User: The target is the DUF222 domain-containing protein from Mycolicibacterium mucogenicum.

Target sequence: MGLTDPAAVEEAYAAYEAAQARLATLDYSGLPIAALLGLLSRRETLRCTAEAVDHQILTAAQTQATAKEIGAKDWPEVLHVRHRISREEARRRVRDTDNLGPRSAITGEPLGPVWELVAAAVAEGAINAEHIAVITWFFGKLPLWAADPI

Starting minibinder: MISKEEFKEKAYELLEHLIALFAENRKNPDNKKEYKEFLKEIKKFRGQFEKLLKEFRKERKKQ

Backbone model:
Amino acid sequence: MGLTDPAAVEEAYAAYEAAQARLATLDYSGLPIAALLGLLSRRETLRCTAEAVDHQILTAAQTQATAKEIGAKDWPEVLHVRHRISREEARRRVRDTDNLGPRSAITGEPLGPVWELVAAAVAEGAINAEHIAVITWFFGKLPLWAADPI
Amino acid sequence: MISKEEFKEKAYELLEHLIALFAENRKNPDNKKEYKEFLKEIKKFRGQFEKLLKEFRKERKKQ
Repeated sequence: MGLTDPAAVEEAYAAYEAAQARLATLDYSGLPIAALLGLLSRRETLRCTAEAVDHQILTAAQTQATAKEIGAKDWPEVLHVRHRISREEARRRVRDTDNLGPRSAITGEPLGPVWELVAAAVAEGAINAEHIAVITWFFGKLPLWAADPI
Repeated sequence: MISKEEFKEKAYELLEHLIALFAENRKNPDNKKEYKEFLKEIKKFRGQFEKLLKEFRKERKKQ
């Protein structure tokens, strides 16, 4: 029995979309400022956890196909064209997916992300894309042998 | 002078502290004192990391 359940995926995304649509219709103007700022913080945490889901989905896509099979020179171009986001943002998403997305050994065995501690923090919603950029700078200063998974 | 193993251990400790700094300082965003301490800690982290890199680069040149 395979682990992928397309019906469960569709049901979960339909429910998520319905909840987001309801949030968009609420009247926030009557909430006190502390509650409003608190909701903005909750939205930032959700943005962080959404990145973790993106990493899983993009990794799965990259495993199934090359960018050229999809009609692009590379994966940043796939995202740039599909989403109409800047090339810089597309490169950021692919870079973060490469470092934080799930991996498998050549034997098929799960290995976990290259940066397991960072990926765990993103999945918890604790750090955002700007924090990841600083961490990426940190890893860029290390010799390659020190930058492998700890 | 530091070994490759000691360098990796210290770099990992700095990384864990950096992650914790980012996560903890999102928890109390209205506290200006905590934000000022966060900025101070980030500056300290950068200094410690640059010192660690200099020690490792100096040792590698000797070899």

Model: All structures and effects described here are computed, and none is confirmed by experiment.

User: What does changing the binder's L to F at position 18 do?

Model: It is predicted to be deleterious. L18, in the binder's first helix, only grazes target V134 and I135, and the variant cannot be placed reliably. A rigid ring may fit poorly there. The starting design remains the running best.

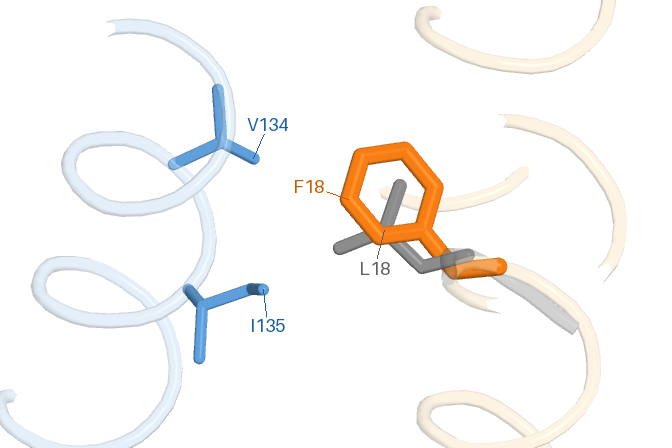
L to F at position 18, with the old side chain gray, the new one orange, and target V134 and I135 blue. Only one of the repeated predictions is pictured each time, with dashes for its possible hydrogen bonds; only those that persist from model to model count as bonds in the text.

User: What about R to A at position 26, F to M at 49 and F to L at 56?

Model: Predicted affinity decreases sharply. In the running best, R26 hydrogen-bonds to target T45 and the loop backbone at G125 and A126. On the binder's second helix, F49 lies against target W137, F138, K141 and L142, and F56 against P143 and W145. Alanine cannot make those side-chain bonds and both rings are gone, but the variant's placement is uncertain and the effects cannot be separated.

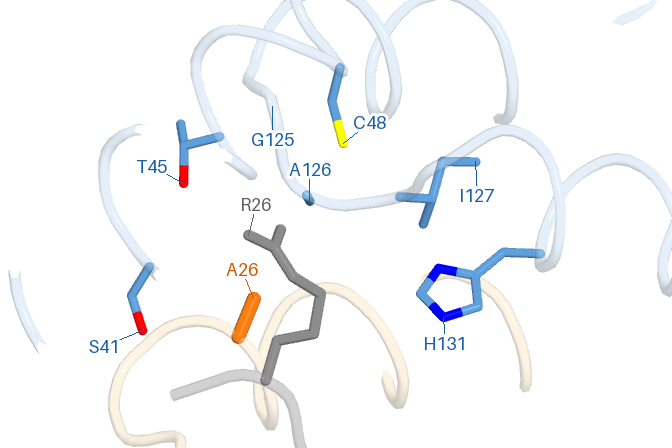
R to A at position 26, near target T45, G125, A126 and H131.

User: And L to S at position 15?

Model: This change is predicted to be deleterious. L15, in the first helix, rests against target F138 and F139. No dependable binding geometry emerges with serine, which is probably too small and polar to cover those rings.

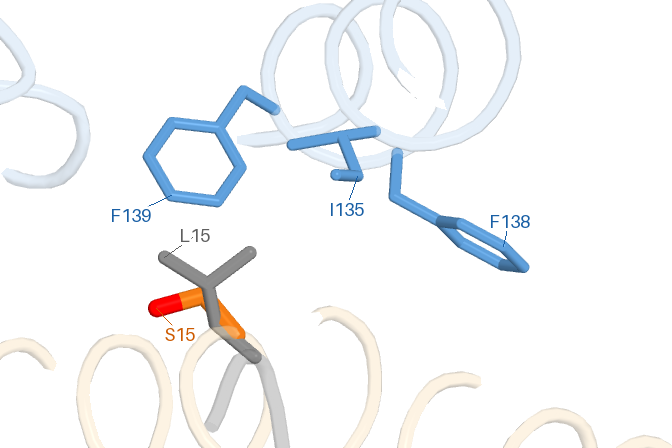
L to S at position 15, beside target I135, F138 and F139.

User: How does F to R at position 49 fare?

Model: Predicted affinity decreases. The variant has no reliable placement, but it plausibly suffers from putting a flexible, charged side chain where a ring meets target W137, F138, K141 and L142.

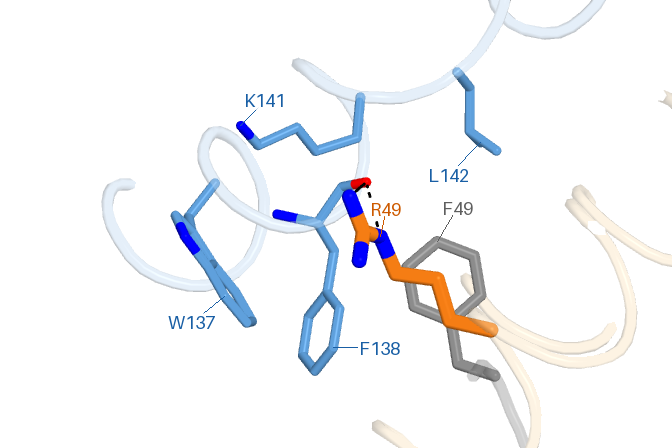
F to R at position 49, among target W137, F138, K141 and L142.

User: What happens with L to F at position 15?

Model: Predicted affinity increases. F15 keeps leucine's contacts with target F138 and F139 and also reaches L142 and I150, while binder K8 picks up target W145. The larger ring seems to fill this hydrophobic patch more completely. This variant becomes the running best.

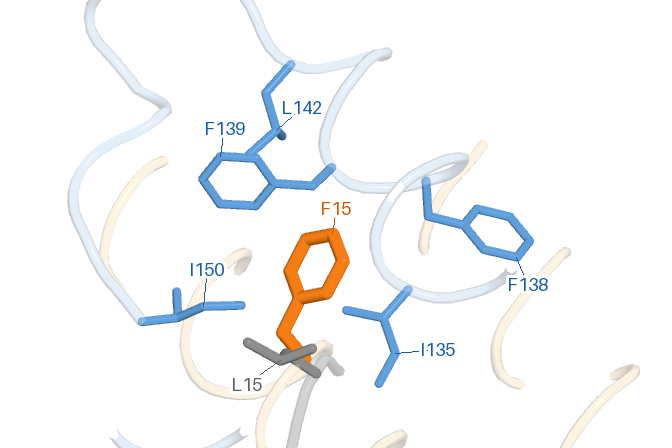
L to F at position 15, with target F138, F139, L142 and I150.

User: What about R to E at position 26, L to M at 53 and F to L at 56?

Model: Together they are predicted to be deleterious. Beforehand, R26 lies beside target E44, L53 brushes K141 and F56 touches W145. Glutamate might repel E44 and cannot donate arginine's hydrogen bonds, but with the new arrangement unresolved, no single change can be blamed.

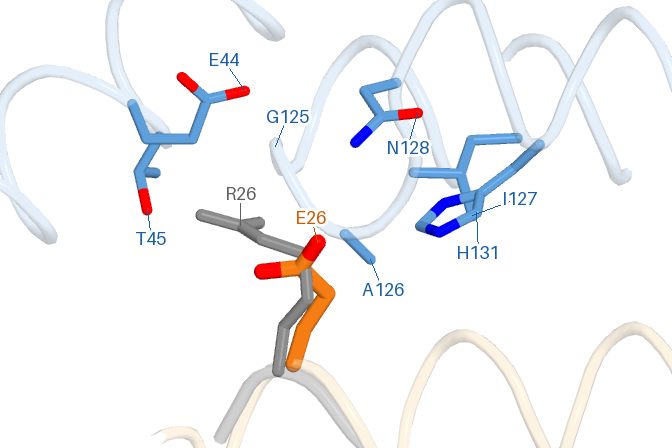
R to E at position 26, near target E44, T45, G125 and A126.

User: And N to D at position 25?

Model: It is predicted to be beneficial. Neither side chain makes lasting contact with the target from this spot in the first helix, so the contacts do not explain the gain. D25 joins F15 in the running best.

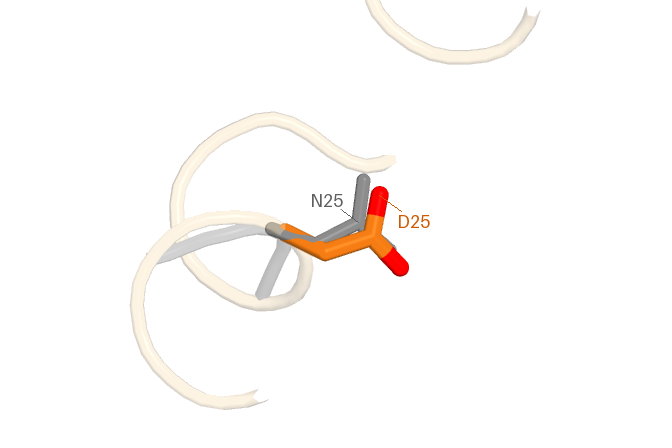
N to D at position 25, with no target residue close enough to show.

User: What does F to L at position 49 do?

Model: Predicted affinity decreases substantially. F49 sits against target F138, K141 and L142, whereas the leucine variant finds no convincing fit. Leucine is also hydrophobic, which suggests that the ring's size or flatness matters.

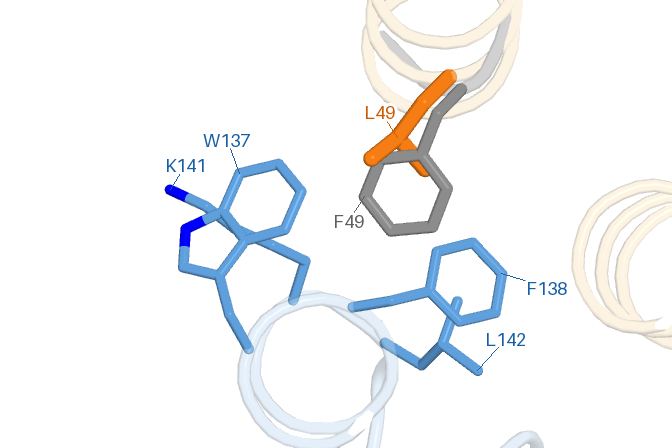
F to L at position 49, beside target W137, F138, K141 and L142.

User: How about F to N at position 22?

Model: The prediction is strongly deleterious. F22, in the first helix, covers target H131, V134 and I135. Asparagine leaves the binder's position uncertain, perhaps because a polar amide is a poor partner for this largely nonpolar surface.

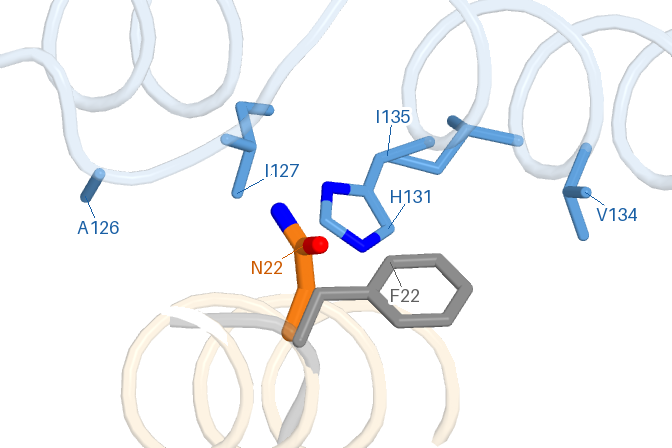
F to N at position 22, with the variant overlaid on the earlier pose near target H131, V134 and I135.

User: And F to V at position 22?

Model: Here predicted affinity increases. V22 gives up target V134 and I135, keeps H131 and gains I127 in the neighboring loop. Binder D25 now touches H131 too. Taken with the asparagine result, this suggests the site needs nonpolar character more than bulk. V22 enters the running best.

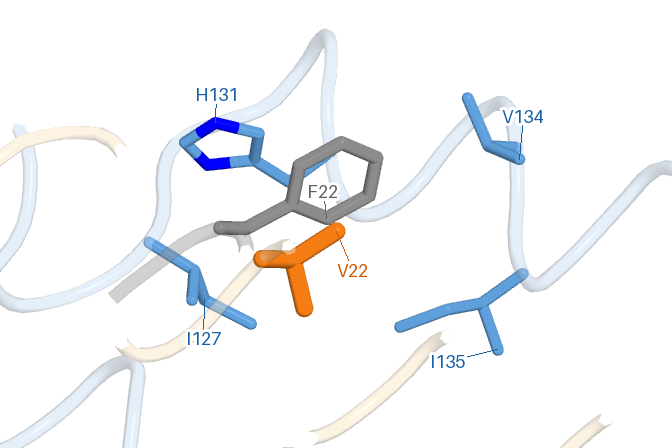
F to V at position 22, with target I127, H131, V134 and I135.

User: What does F to L at position 49 do with V22 present?

Model: It is again predicted to be strongly deleterious. L49 retains target W137, F138 and K141 but loses L142. Contacts also shuffle along the binder's first helix, where Y12 trades target F139 and L142 for I150, and F15 trades I135 for V118. The ring at 49 may help seat both helices.

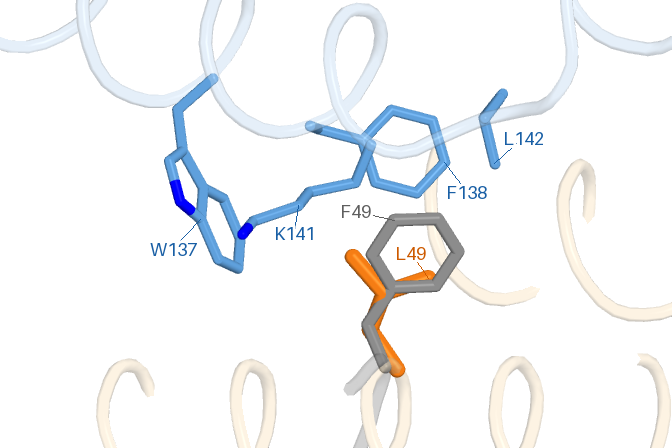
F to L at position 49, among target W137, F138, K141 and L142.

User: What about F to A at position 49?

Model: Predicted affinity decreases steeply, and the complex is poorly defined. A methyl group presumably leaves empty most of the space that F49 fills between target W137, F138, K141 and L142.

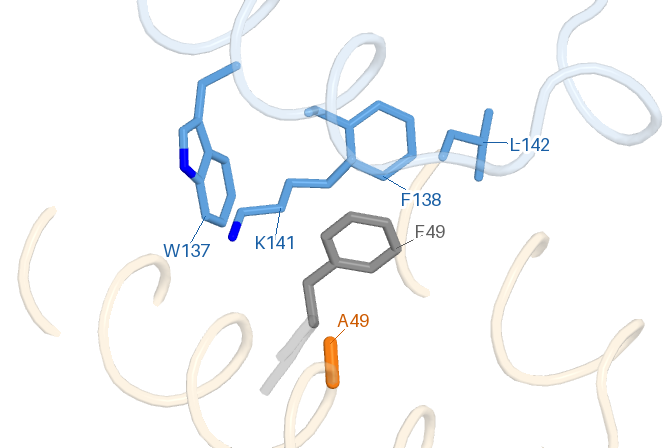
F to A at position 49, with the variant overlaid on the earlier pose by target W137, F138, K141 and L142.

User: What comes of L to M at position 18, A to I at 23 and F to Y at 38?

Model: The combination is predicted to be beneficial. M18 keeps leucine's contacts with target V134 and I135. Where A23 skims target A126 and I127, I23 settles against L117 and A121. In the second helix, F38 rests against target H131, while Y38 only brushes H131 and V134. Binder I19 also gains target L117, and V22 loses I127. Better hydrophobic coverage around L117 could explain the gain, but no change is isolated. All three carry into the running best.

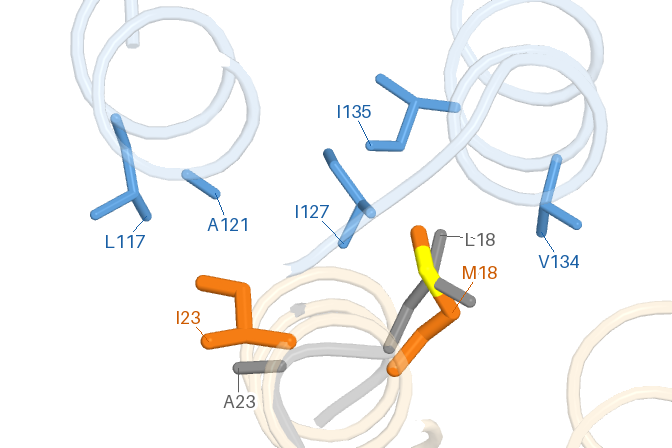
L to M at position 18 and A to I at 23, with target L117, A121, V134 and I135.

User: And F to E at position 49?

Model: A large decrease in affinity is predicted. E49 keeps only target F138, losing W137, K141 and L142. The binder shifts, and its F7 leaves target P143 and W145. A carboxylate appears ill-suited to this mostly hydrophobic site, despite the nearby lysine.

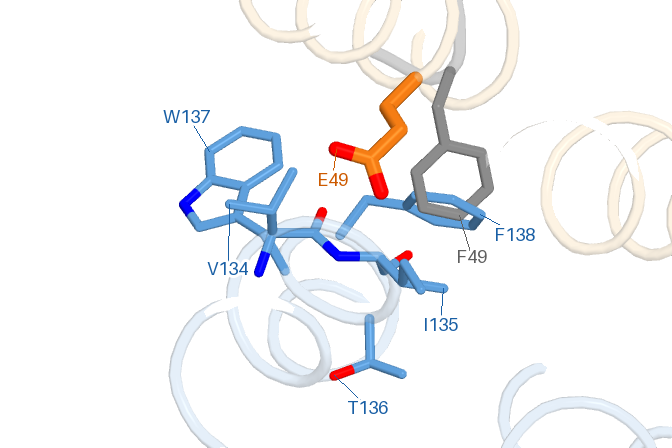
F to E at position 49, with the old binder overlaid on the new pose near target W137 and F138.

User: What about Y to F at position 12, R to F at 46 and L to V at 53?

Model: This variant is predicted to be strongly deleterious. Y12, in the first helix, touches target F139 and L142 and hydrogen-bonds to the backbone of A146 and D148. On the second helix, R46 meets target W137 and L53 meets K141. Losing the tyrosine hydroxyl may be costly, but the variant cannot be positioned with confidence, and the other changes may contribute.

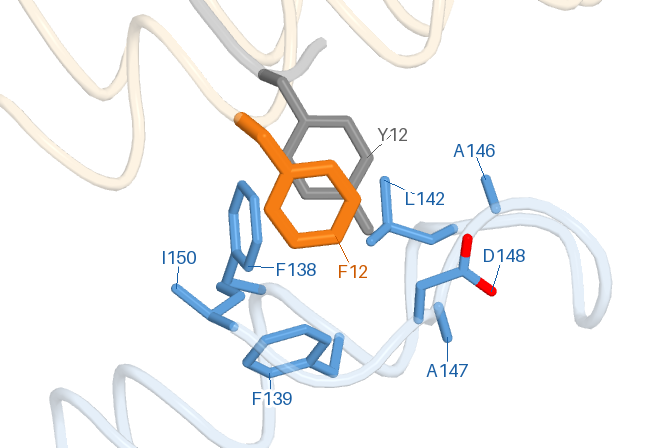
Y to F at position 12, near target F139, L142, A146 and D148.

User: And D to T at position 25, R to N at 26 and R to I at 46?

Model: Predicted affinity decreases. D25 hydrogen-bonds to target H131, while T25 makes no stable contact. R26 bonds to target T45 and the backbone of S41 and G125, whereas the shorter N26 reaches only A126, bonding to its backbone. I46 keeps the contact with target W137. Binder Y38 gains a hydrogen bond to H131, but M18 loses target V134 and I135. The diminished polar network is a plausible cause, though the changes are not separated.

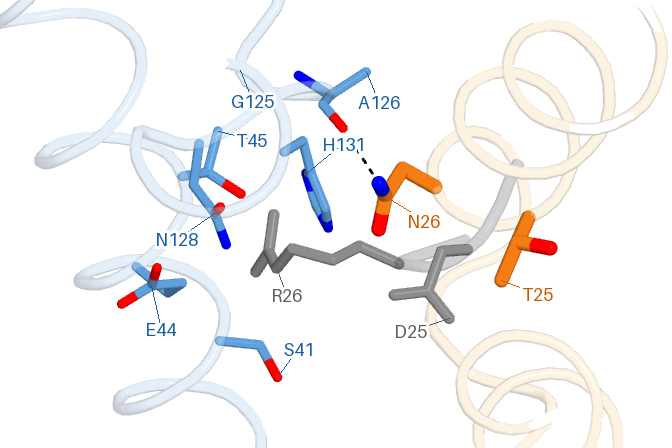
R to N at position 26 and D to T at 25, near target S41, T45, A126 and H131.

User: Which design is best overall, and what does this target want?

Model: The best carries F15, M18, V22, I23, D25 and Y38. Its predicted affinity is far higher than the starting design's, and its interface is modelled with confidence.

Final sequence: MISKEEFKEKAYELFEHMIALVIEDRKNPDNKKEYKEYLKEIKKFRGQFEKLLKEFRKERKKQ

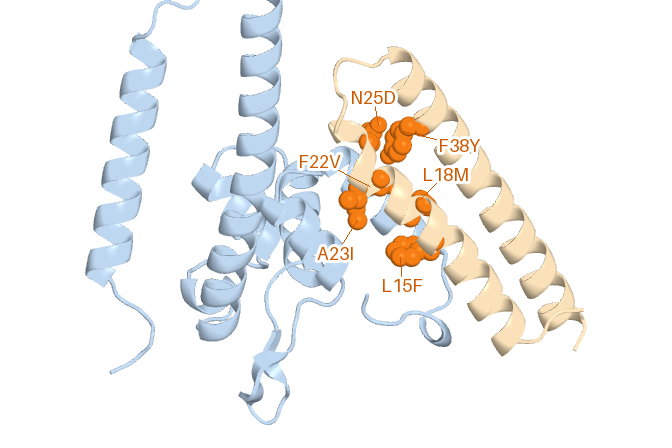
The whole final complex, with the target pale blue, the binder pale orange and the changed side chains as orange spheres.

The predictions favor a hydrophobic face along the target helix bearing V134, I135, F138 and F139. Binder F15 and F49 give the clearest evidence for aromatic rings: phenylalanine outdoes leucine at both positions, and R, A and E also lower predicted affinity at 49. Position 22 favors a compact nonpolar residue beside target H131. M18 against target V134 and I135, and I23 against L117 and A121, fit the hydrophobic pattern, although they are supported only as part of a group. Binder F7 and F56 add aromatic contacts with target W145.

Around that face, the predictions favor keeping hydrogen-bonding side chains: binder R26 toward target T45 and nearby backbone, D25 toward H131, and Y12 toward the backbone of A146 and D148. R26 and Y12 are never changed alone, so their importance is inferred. The predictions argue against small polar residues at 15 and 22, phenylalanine at 18, and smaller or charged replacements for F49.